# Shaping a minibinder against a GntR-type helix-turn-helix domain

The target is an HTH gntR-type domain-containing protein from Actinomycetes, a member of a family known for binding DNA. Its site combines a helical face with neighboring strands and loops, and the binder is an 86-residue miniprotein.

Target sequence: MDIDIDPDSSTAPFDQLRLQIIEQVRSGQLIAGTKIPTVRALAVEVGLAPNTVAKAYRELGEQGVIETRGKQGTFIASGGDPIRAGAEKAATGYVHELRKLGVSDEEILGFVQSALRGAE

Starting binder: MKLFNNDDGWTKKELKDIYKLVIKYKDELKDEDGFFSIPANKDLEELAKKYGLDEDIIFDYFIFIYFFLADDKFDELLEEIDKLDD

Predicted structure:
């Protein structure tokens, strides 16, 4: 795992770590099912406090990027693509809000199509 | 949220011992920069010796349980532990 933490950055070290892991997953450098180090092992490797790594791992877990497999350790999750996960969440939220307003499914699709044409 | 899977390899006794340590130290774990006291680290070392386990693995699971507690899902955690096979 290739991690480079800038102590002078305005970005907190746990966010730098989290974002670099996400980028390596998205680039295919870290593929699903890859085992990643324990919190304290990674902390030693990258020169961070264990609490900093733990916070990054918590957020990655909440985002679905990593998963624990108990005593086997922590792994890159099978559905760990954050772009796909974020897109699915946004779409679900959009459909939910418009259905609460009484918008028909046909109109829900139509609003998306109009938005796509306008974004051009 | 599903907290534990059959393939995790943890026993009820192991998880309950880790859980008790989380409870014992939960108020000390609120500090952003000081995650664990020296007594918590010694207790984790003792659990590792008790079960013949890697201390770093126990530490990771201690952290996992602590964060679940911070989300106020503590009763669900204990129920899930009790559902595990021995």
């Amino acid at each position: 795992m290739d991690i480079d933490i800038d102590p002078d950055s305005s970005t907190a070290p746990f966010d730098q770590l989290r974002l670099q892991i996400i980028e390596q997953v998205r680039s295919g450098q870290l593929i699903a099912g890859t085992k990643i180090p324990t919190v304290r092992a990674l902390a030693v490797e990258v020169g961070l406090a264990p609490n900093t790594v733990a916070k990054a791992y918590r957020e990655l877990g909440e985002q679905g990027v990593i998963e624990t497999r108990g005593k086997q350790g922590t792994f890159i999750a099978s559905g760990g693509d954050p772009i796909r996960a974020g897109a699915e969440k946004a779409a679900t939220g959009y459909v939910h809000e418009l259905r609460k307003l009484g918008v028909s499914d046909e109109e829900i699709l139509g609003f998306v199509q109009s938005a796509l044409r306008g974004a051009e | 949220m599903k907290l534990f899977n059959n393939d995790d390899g943890w026993t009820k006794k192991e998880l309950k011992d880790i859980y008790k340590l989380v409870i014992k130290y939960k108020d000390e774990l609120k500090d952003e920069d000081g995650f664990f006291s020296i007594p918590a680290n010694k207790d984790l070392e003792e659990l590792a010796k008790k079960y013949g386990l890697d201390e770093d693995i126990i530490f990771d699971y201690f952290i996992f349980i602590y964060f679940f507690l911070a989300d106020d899902k503590f009763d669900e955690l204990l129920e899930e532990i009790d559902k595990l096979d021995d």

All structures and binding changes here are computational predictions, not measurements. Each mutant is compared with the parent, the best design up to that point.

## The central loop and helix 3

Mutant 1 carries E32→D, at a binder loop residue that grazes target N51. It ranks level with the parent and is not kept. D32 makes a backbone hydrogen bond to N51, with no evident benefit.

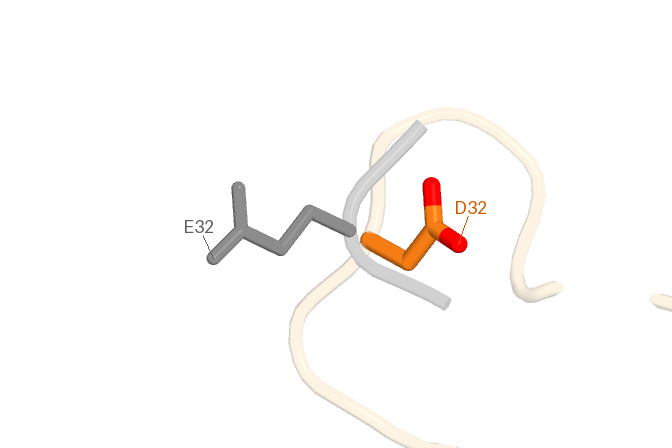
Binder E32→D, with no target residue near enough to draw; close-ups show old side chains in gray, new ones in orange and target residues in blue. Throughout, dashed lines are the polar contacts of just the one model drawn; the discussion ignores those that don't recur across predictions.

Mutant 2 pairs E32→K with F59→W, in helix 3, where the phenylalanine rests against target V39 and R40. Predicted binding is essentially unchanged, so the parent stays. K32 has no lasting contact, while W59 keeps both partners and reaches target P50, suggesting room for a larger ring.

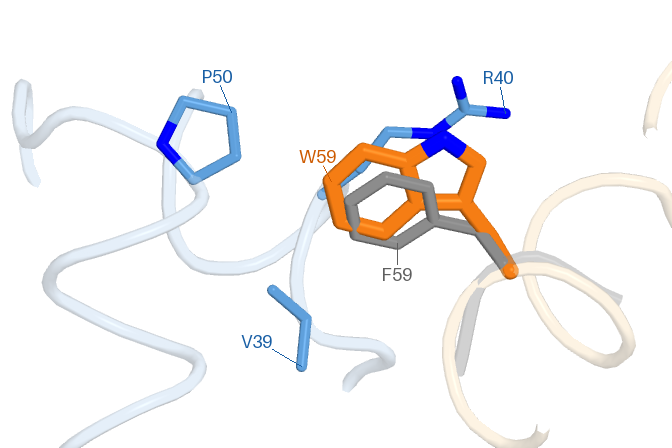
Binder F59→W beside target V39, R40 and P50.

Mutant 3 combines D8→E and E55→A. Binder D8 lies on target G70 and pairs backbone to backbone with K71, and E55 forms a salt bridge with target R40. The prediction is a draw, and neither is kept. E8 adds contact with target R69, while A55 gives up the bridge, which may be dispensable because binder D56 also pairs with R40.

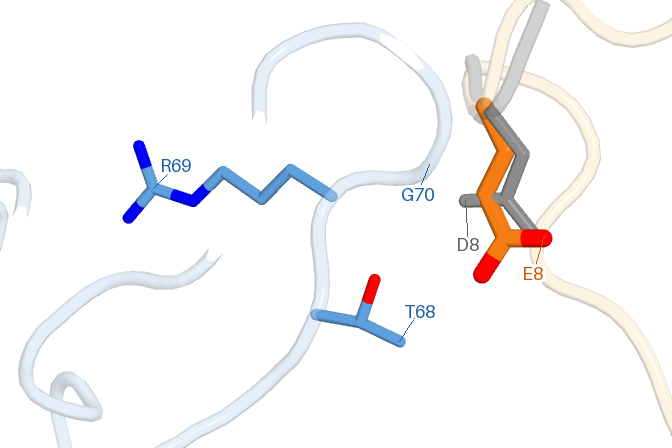
Binder D8→E beside target T68, R69 and G70.

In mutant 4, F35→S replaces a ring that brushes target N51, and F59→I replaces the one on target V39 and R40. The ranking hardly moves, and the parent remains. S35 makes no regular contact and I59 retains only R40, so this parent tolerates losing both rings.

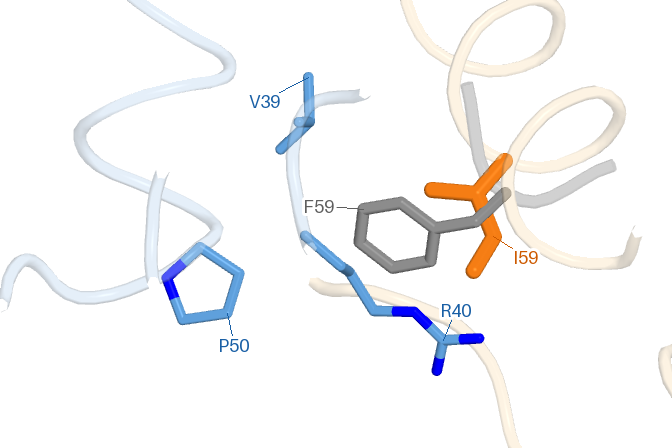
Binder F59→I beside target V39, R40 and P50.

Mutant 5, D33→R, changes a loop residue with a backbone hydrogen bond to target N51. It is predicted to bind about as well and is set aside. R33 loses the bond, which apparently matters little.

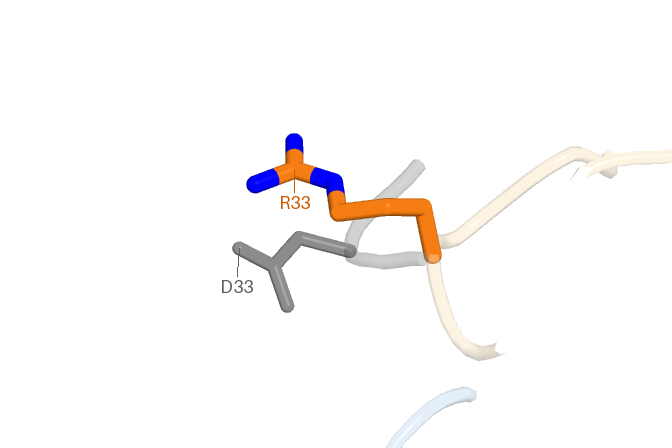
Binder D33→R, with the old binder overlaid on the new pose and no target residue within drawing range.

## Contacts around target K71 and R40

Mutant 6 joins E14→K, at a helix 1 salt bridge to target K71, with F36→N, at a loop residue skimming target N51. It comes out even in the prediction and is dropped. The bridge disappears and N36 just reaches target P50. A new hydrogen bond from binder Y61 to the target G70 backbone may help compensate.

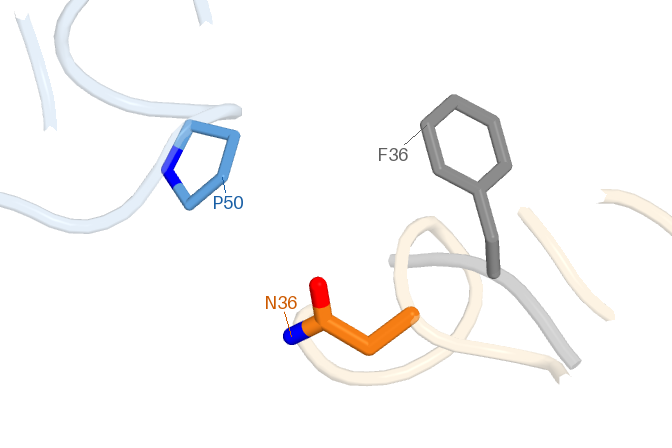
Binder F36→N near target P50, with the old binder overlaid on the new pose.

Mutant 7 carries G34→S, L53→F and D56→Y. Binder G34 has no settled contact, L53 leans on target K71, and D56 lies against target T38 while forming a salt bridge with R40. This mutant ranks far worse and is discarded. The model cannot place it reliably. Trading a compact acid for a bulky ring beside arginine is a plausible cause, but any of the three could contribute.

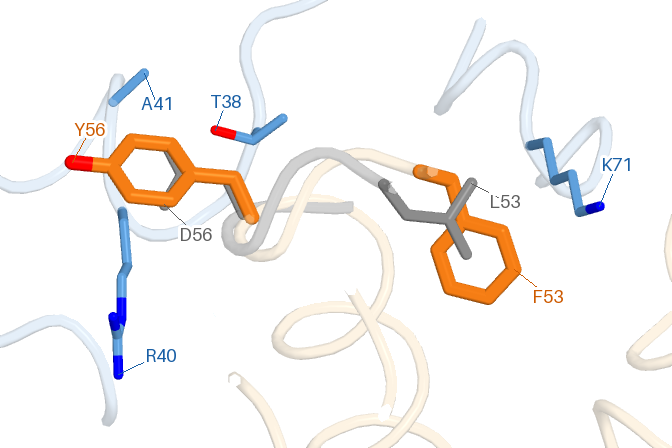
Binder D56→Y and L53→F with target T38, R40, A41 and K71.

Mutant 8 introduces N6→I, at a loop position without stable target contact, and F35→P, at the ring near target N51. It is predicted to bind better and becomes the parent. Neither new residue holds a contact, but binder N5 and Y61 gain hydrogen bonds to target T68, while D8 loses its backbone pairing with target K71. The effect seems indirect, perhaps because proline restricts loop shape, though the substitutions cannot be separated.

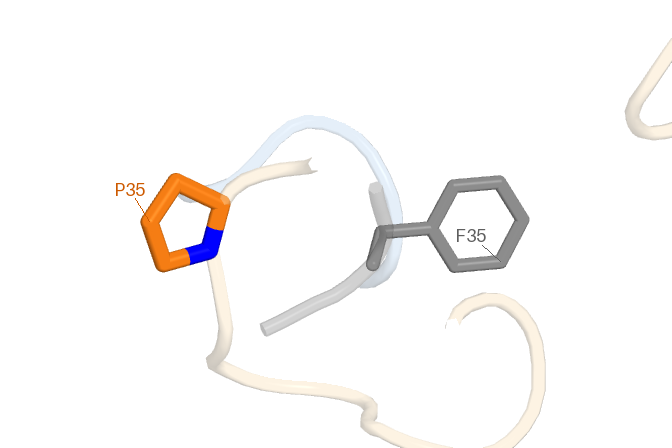
Binder F35→P, with the old binder overlaid on the new pose and no target residue close enough to show.

Mutant 9 alters helix 3 with E55→D, D60→Y and Y61→T. Binder E55 has a backbone hydrogen bond to target R40, D60 sits on target T38 and V39 and bonds to the V39 backbone, and Y61 bonds to target T68 and the G70 backbone. It falls far behind in the prediction and is rejected. No trustworthy complex emerges. Backbone hydrogen bonds demand precise geometry, which the changes in side-chain size probably disrupt.

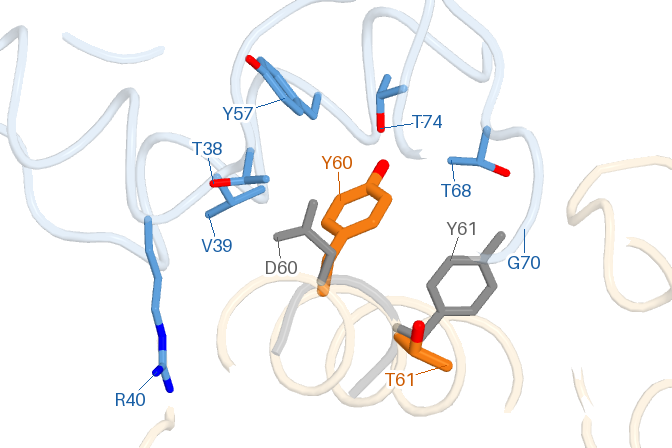
Binder D60→Y and Y61→T among target T38, V39, R40, Y57, T68, G70 and T74.

## The N-terminal loop and the helical face

Mutant 10, M1→S, changes the binder's first residue, which lightly touches target E62. The substitution is predicted to boost binding and is carried forward. S1 only grazes target G61 and E62, but binder L3 now meets target R58. A smaller terminal residue may let the loop settle closer.

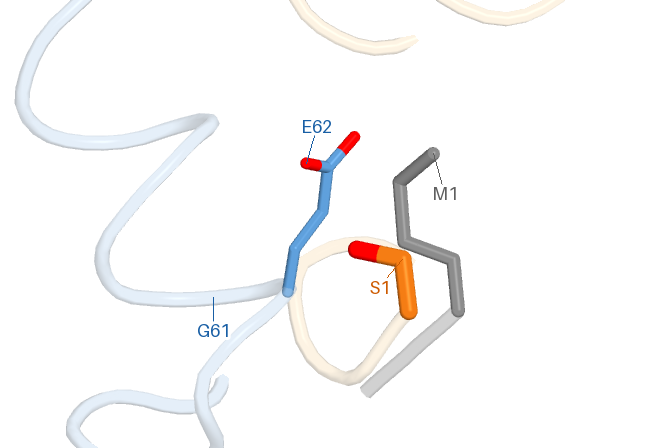
Binder M1→S near target G61 and E62.

Mutant 11, F67→P, replaces a helix 3 ring lying across target A54 and R58. By the model, it is much less likely to bind, and F67 stays. P67 keeps only R58, and binder L3 loses target R58, G61 and I66. Proline covers less surface and lacks the backbone NH a helix needs, so both packing and helix shape probably suffer.

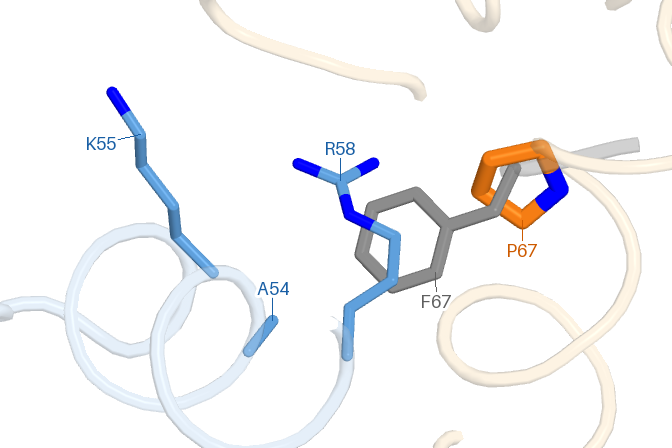
Binder F67→P facing target A54, K55 and R58.

Mutant 12, F4→M, changes a loop residue in glancing contact with target T68. It ranks alongside the parent and is not adopted. M4 is equally peripheral, so the ring seems to contribute little in this pose.

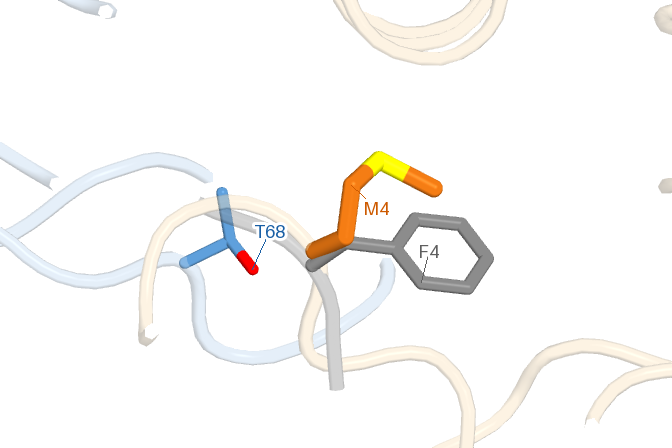
Binder F4→M near target T68.

Mutant 13 combines D56→Q and F59→V. The aspartate touches target T38 and pairs with R40, and the phenylalanine now covers target V39, R40 and P50. Predicted binding drops sharply, and both are rejected. Neutral Q56 still touches T38 and R40 but cannot form a salt bridge, and V59 reaches only R40. Either loss could explain the result.

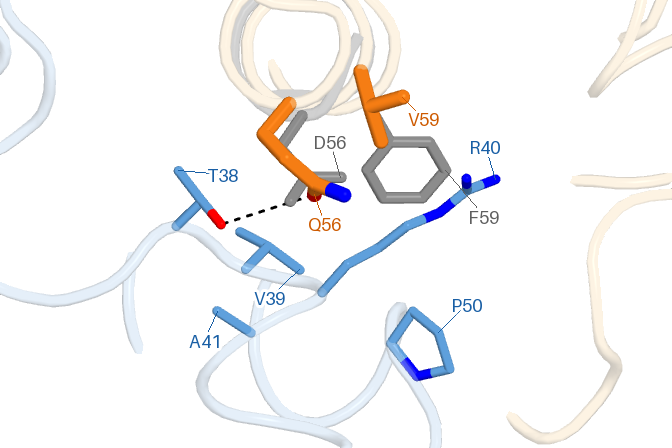
Binder D56→Q and F59→V with target T38, V39, R40, A41 and P50.

Mutant 14 carries N5→S, W10→F and A70→L. Binder N5 now just skims target T68, W10 rests on target G70 and K71, and A70 has no persistent contact. It ranks worse, leaving the parent in place. S5 makes a backbone hydrogen bond to T68, F10 keeps both partners, and L70 brushes target R58. The cost may lie elsewhere, as binder L3 leaves R58, D31 loses its bond to target N51, and E32 loses a salt bridge to target K55.

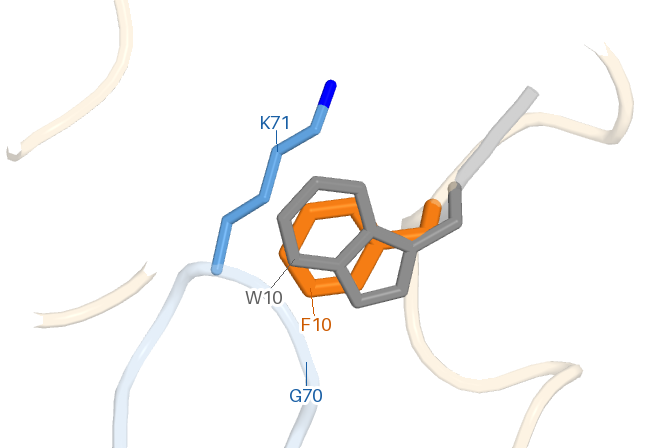
Binder W10→F against target G70 and K71.

## The target strand and its neighboring helices

Mutant 15 brings together D8→A, G34→L and F64→Y. Binder D8 lies against target R69, G34 is marginally in touch with target N51, and F64 contacts target V39, Y57 and T68. It comes out ahead in the prediction, and all three enter the parent. A8 pairs backbones with target G70, L34 adds packing and a backbone hydrogen bond at N51, and Y64 retains V39 and Y57. Binder F4 settles onto target G61 and T68, with a backbone hydrogen bond to T68, as L3 withdraws. Better seating of the loops may explain the gain, but no single substitution can be credited.

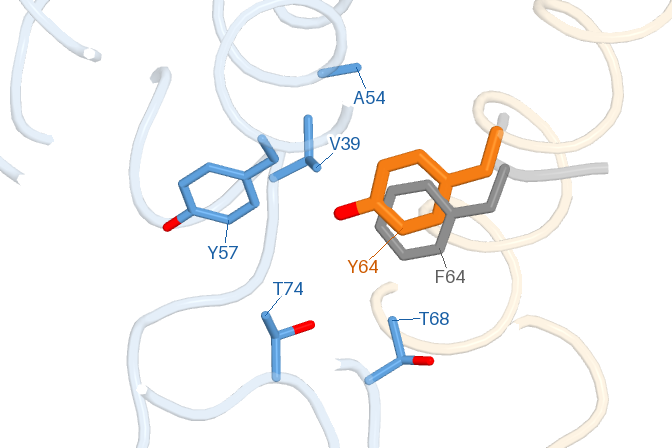
Binder F64→Y among target V39, A54, Y57, T68 and T74.

Mutant 16, I38→E, changes a loop residue with no sustained target contact. It is predicted to diminish binding and is not kept. E38 also stays off the target, yet binder F4 loses its contact with target G61 and its bond to T68. The isoleucine may support the binder's own shape, though the contacts do not establish this.

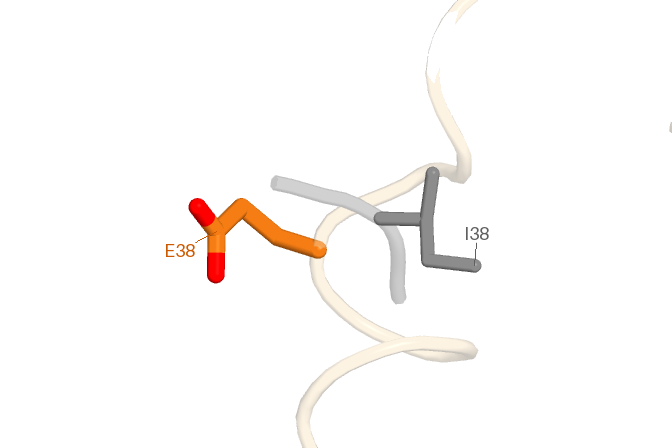
Binder I38→E, with no target residue near enough to appear.

Mutant 17 makes I57→L and F68→L in helix 3, where I57 sits against target T38 and F68 makes no regular contact. It ranks much worse, and the parent stands. L57 touches target K71 instead, L68 remains off the interface, and binder F4 loses target G61 and T68. Both substitutions preserve hydrophobicity, so shape is the likelier problem, at the interface or within the binder.

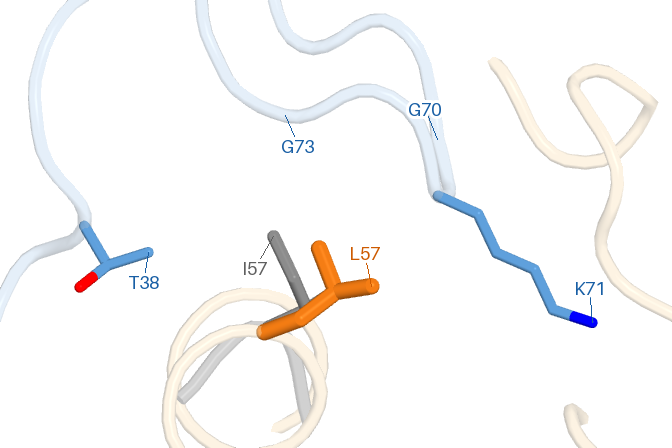
Binder I57→L with target T38, G70, K71 and G73.

Mutant 18 carries F59→V alone, replacing the ring over target V39, R40 and P50. It is predicted to bind far worse and is discarded. V59 keeps only R40, and binder F4 again loses target G61 and T68. This substitution may therefore suffice to explain mutant 13. Isoleucine also kept only R40 yet was tolerated in mutant 4, so lost contacts are not the whole explanation. Valine's smaller size, its weaker helix preference or the different parent may matter.

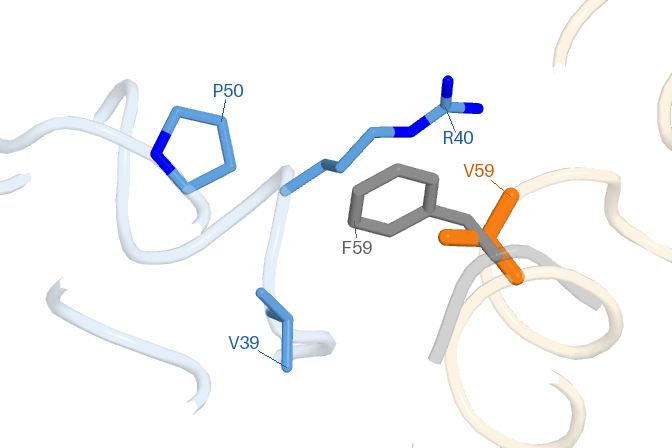
Binder F59→V beside target V39, R40 and P50.

## The complete interface

The best design is mutant 15, carrying M1→S, N6→I, D8→A, G34→L, F35→P and F64→Y. It ranks far better than the start, and its interface is predicted with confidence.

Final binder: SKLFNIDAGWTKKELKDIYKLVIKYKDELKDEDLPFSIPANKDLEELAKKYGLDEDIIFDYFIYIYFFLADDKFDELLEEIDKLDD

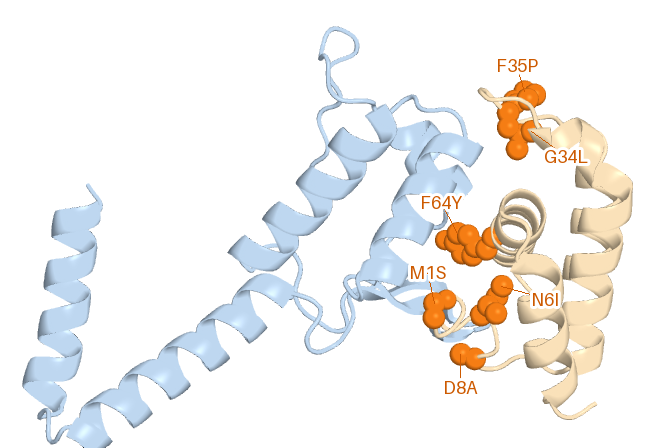
The final complex, with the target in pale blue, the binder in pale orange and side chains that differ from the start as orange spheres.

The predictions favor a binder anchored by helix 3, with a large hydrophobic side chain at position 59 over target V39, R40 and P50, an aromatic ring at 64 against target V39 and Y57, and phenylalanine at 67 across target A54 and R58. They also favor keeping binder D56 beside target R40, D60 at the target V39 backbone, Y61 at target T68 and G70, and I57 against target T38, although these four were changed only in combinations.

Around that helix, the favored loops make backbone hydrogen bonds to target T68, G70 and N51, with serine at binder position 1 and I6, A8, L34 and P35 retained as inherited groups. The salt bridges from binder E14 and E55 appear more expendable. The predictions argue against proline at binder position 67, valine at 59, glutamate at 38, and combinations that put bulky rings in place of D56 or D60.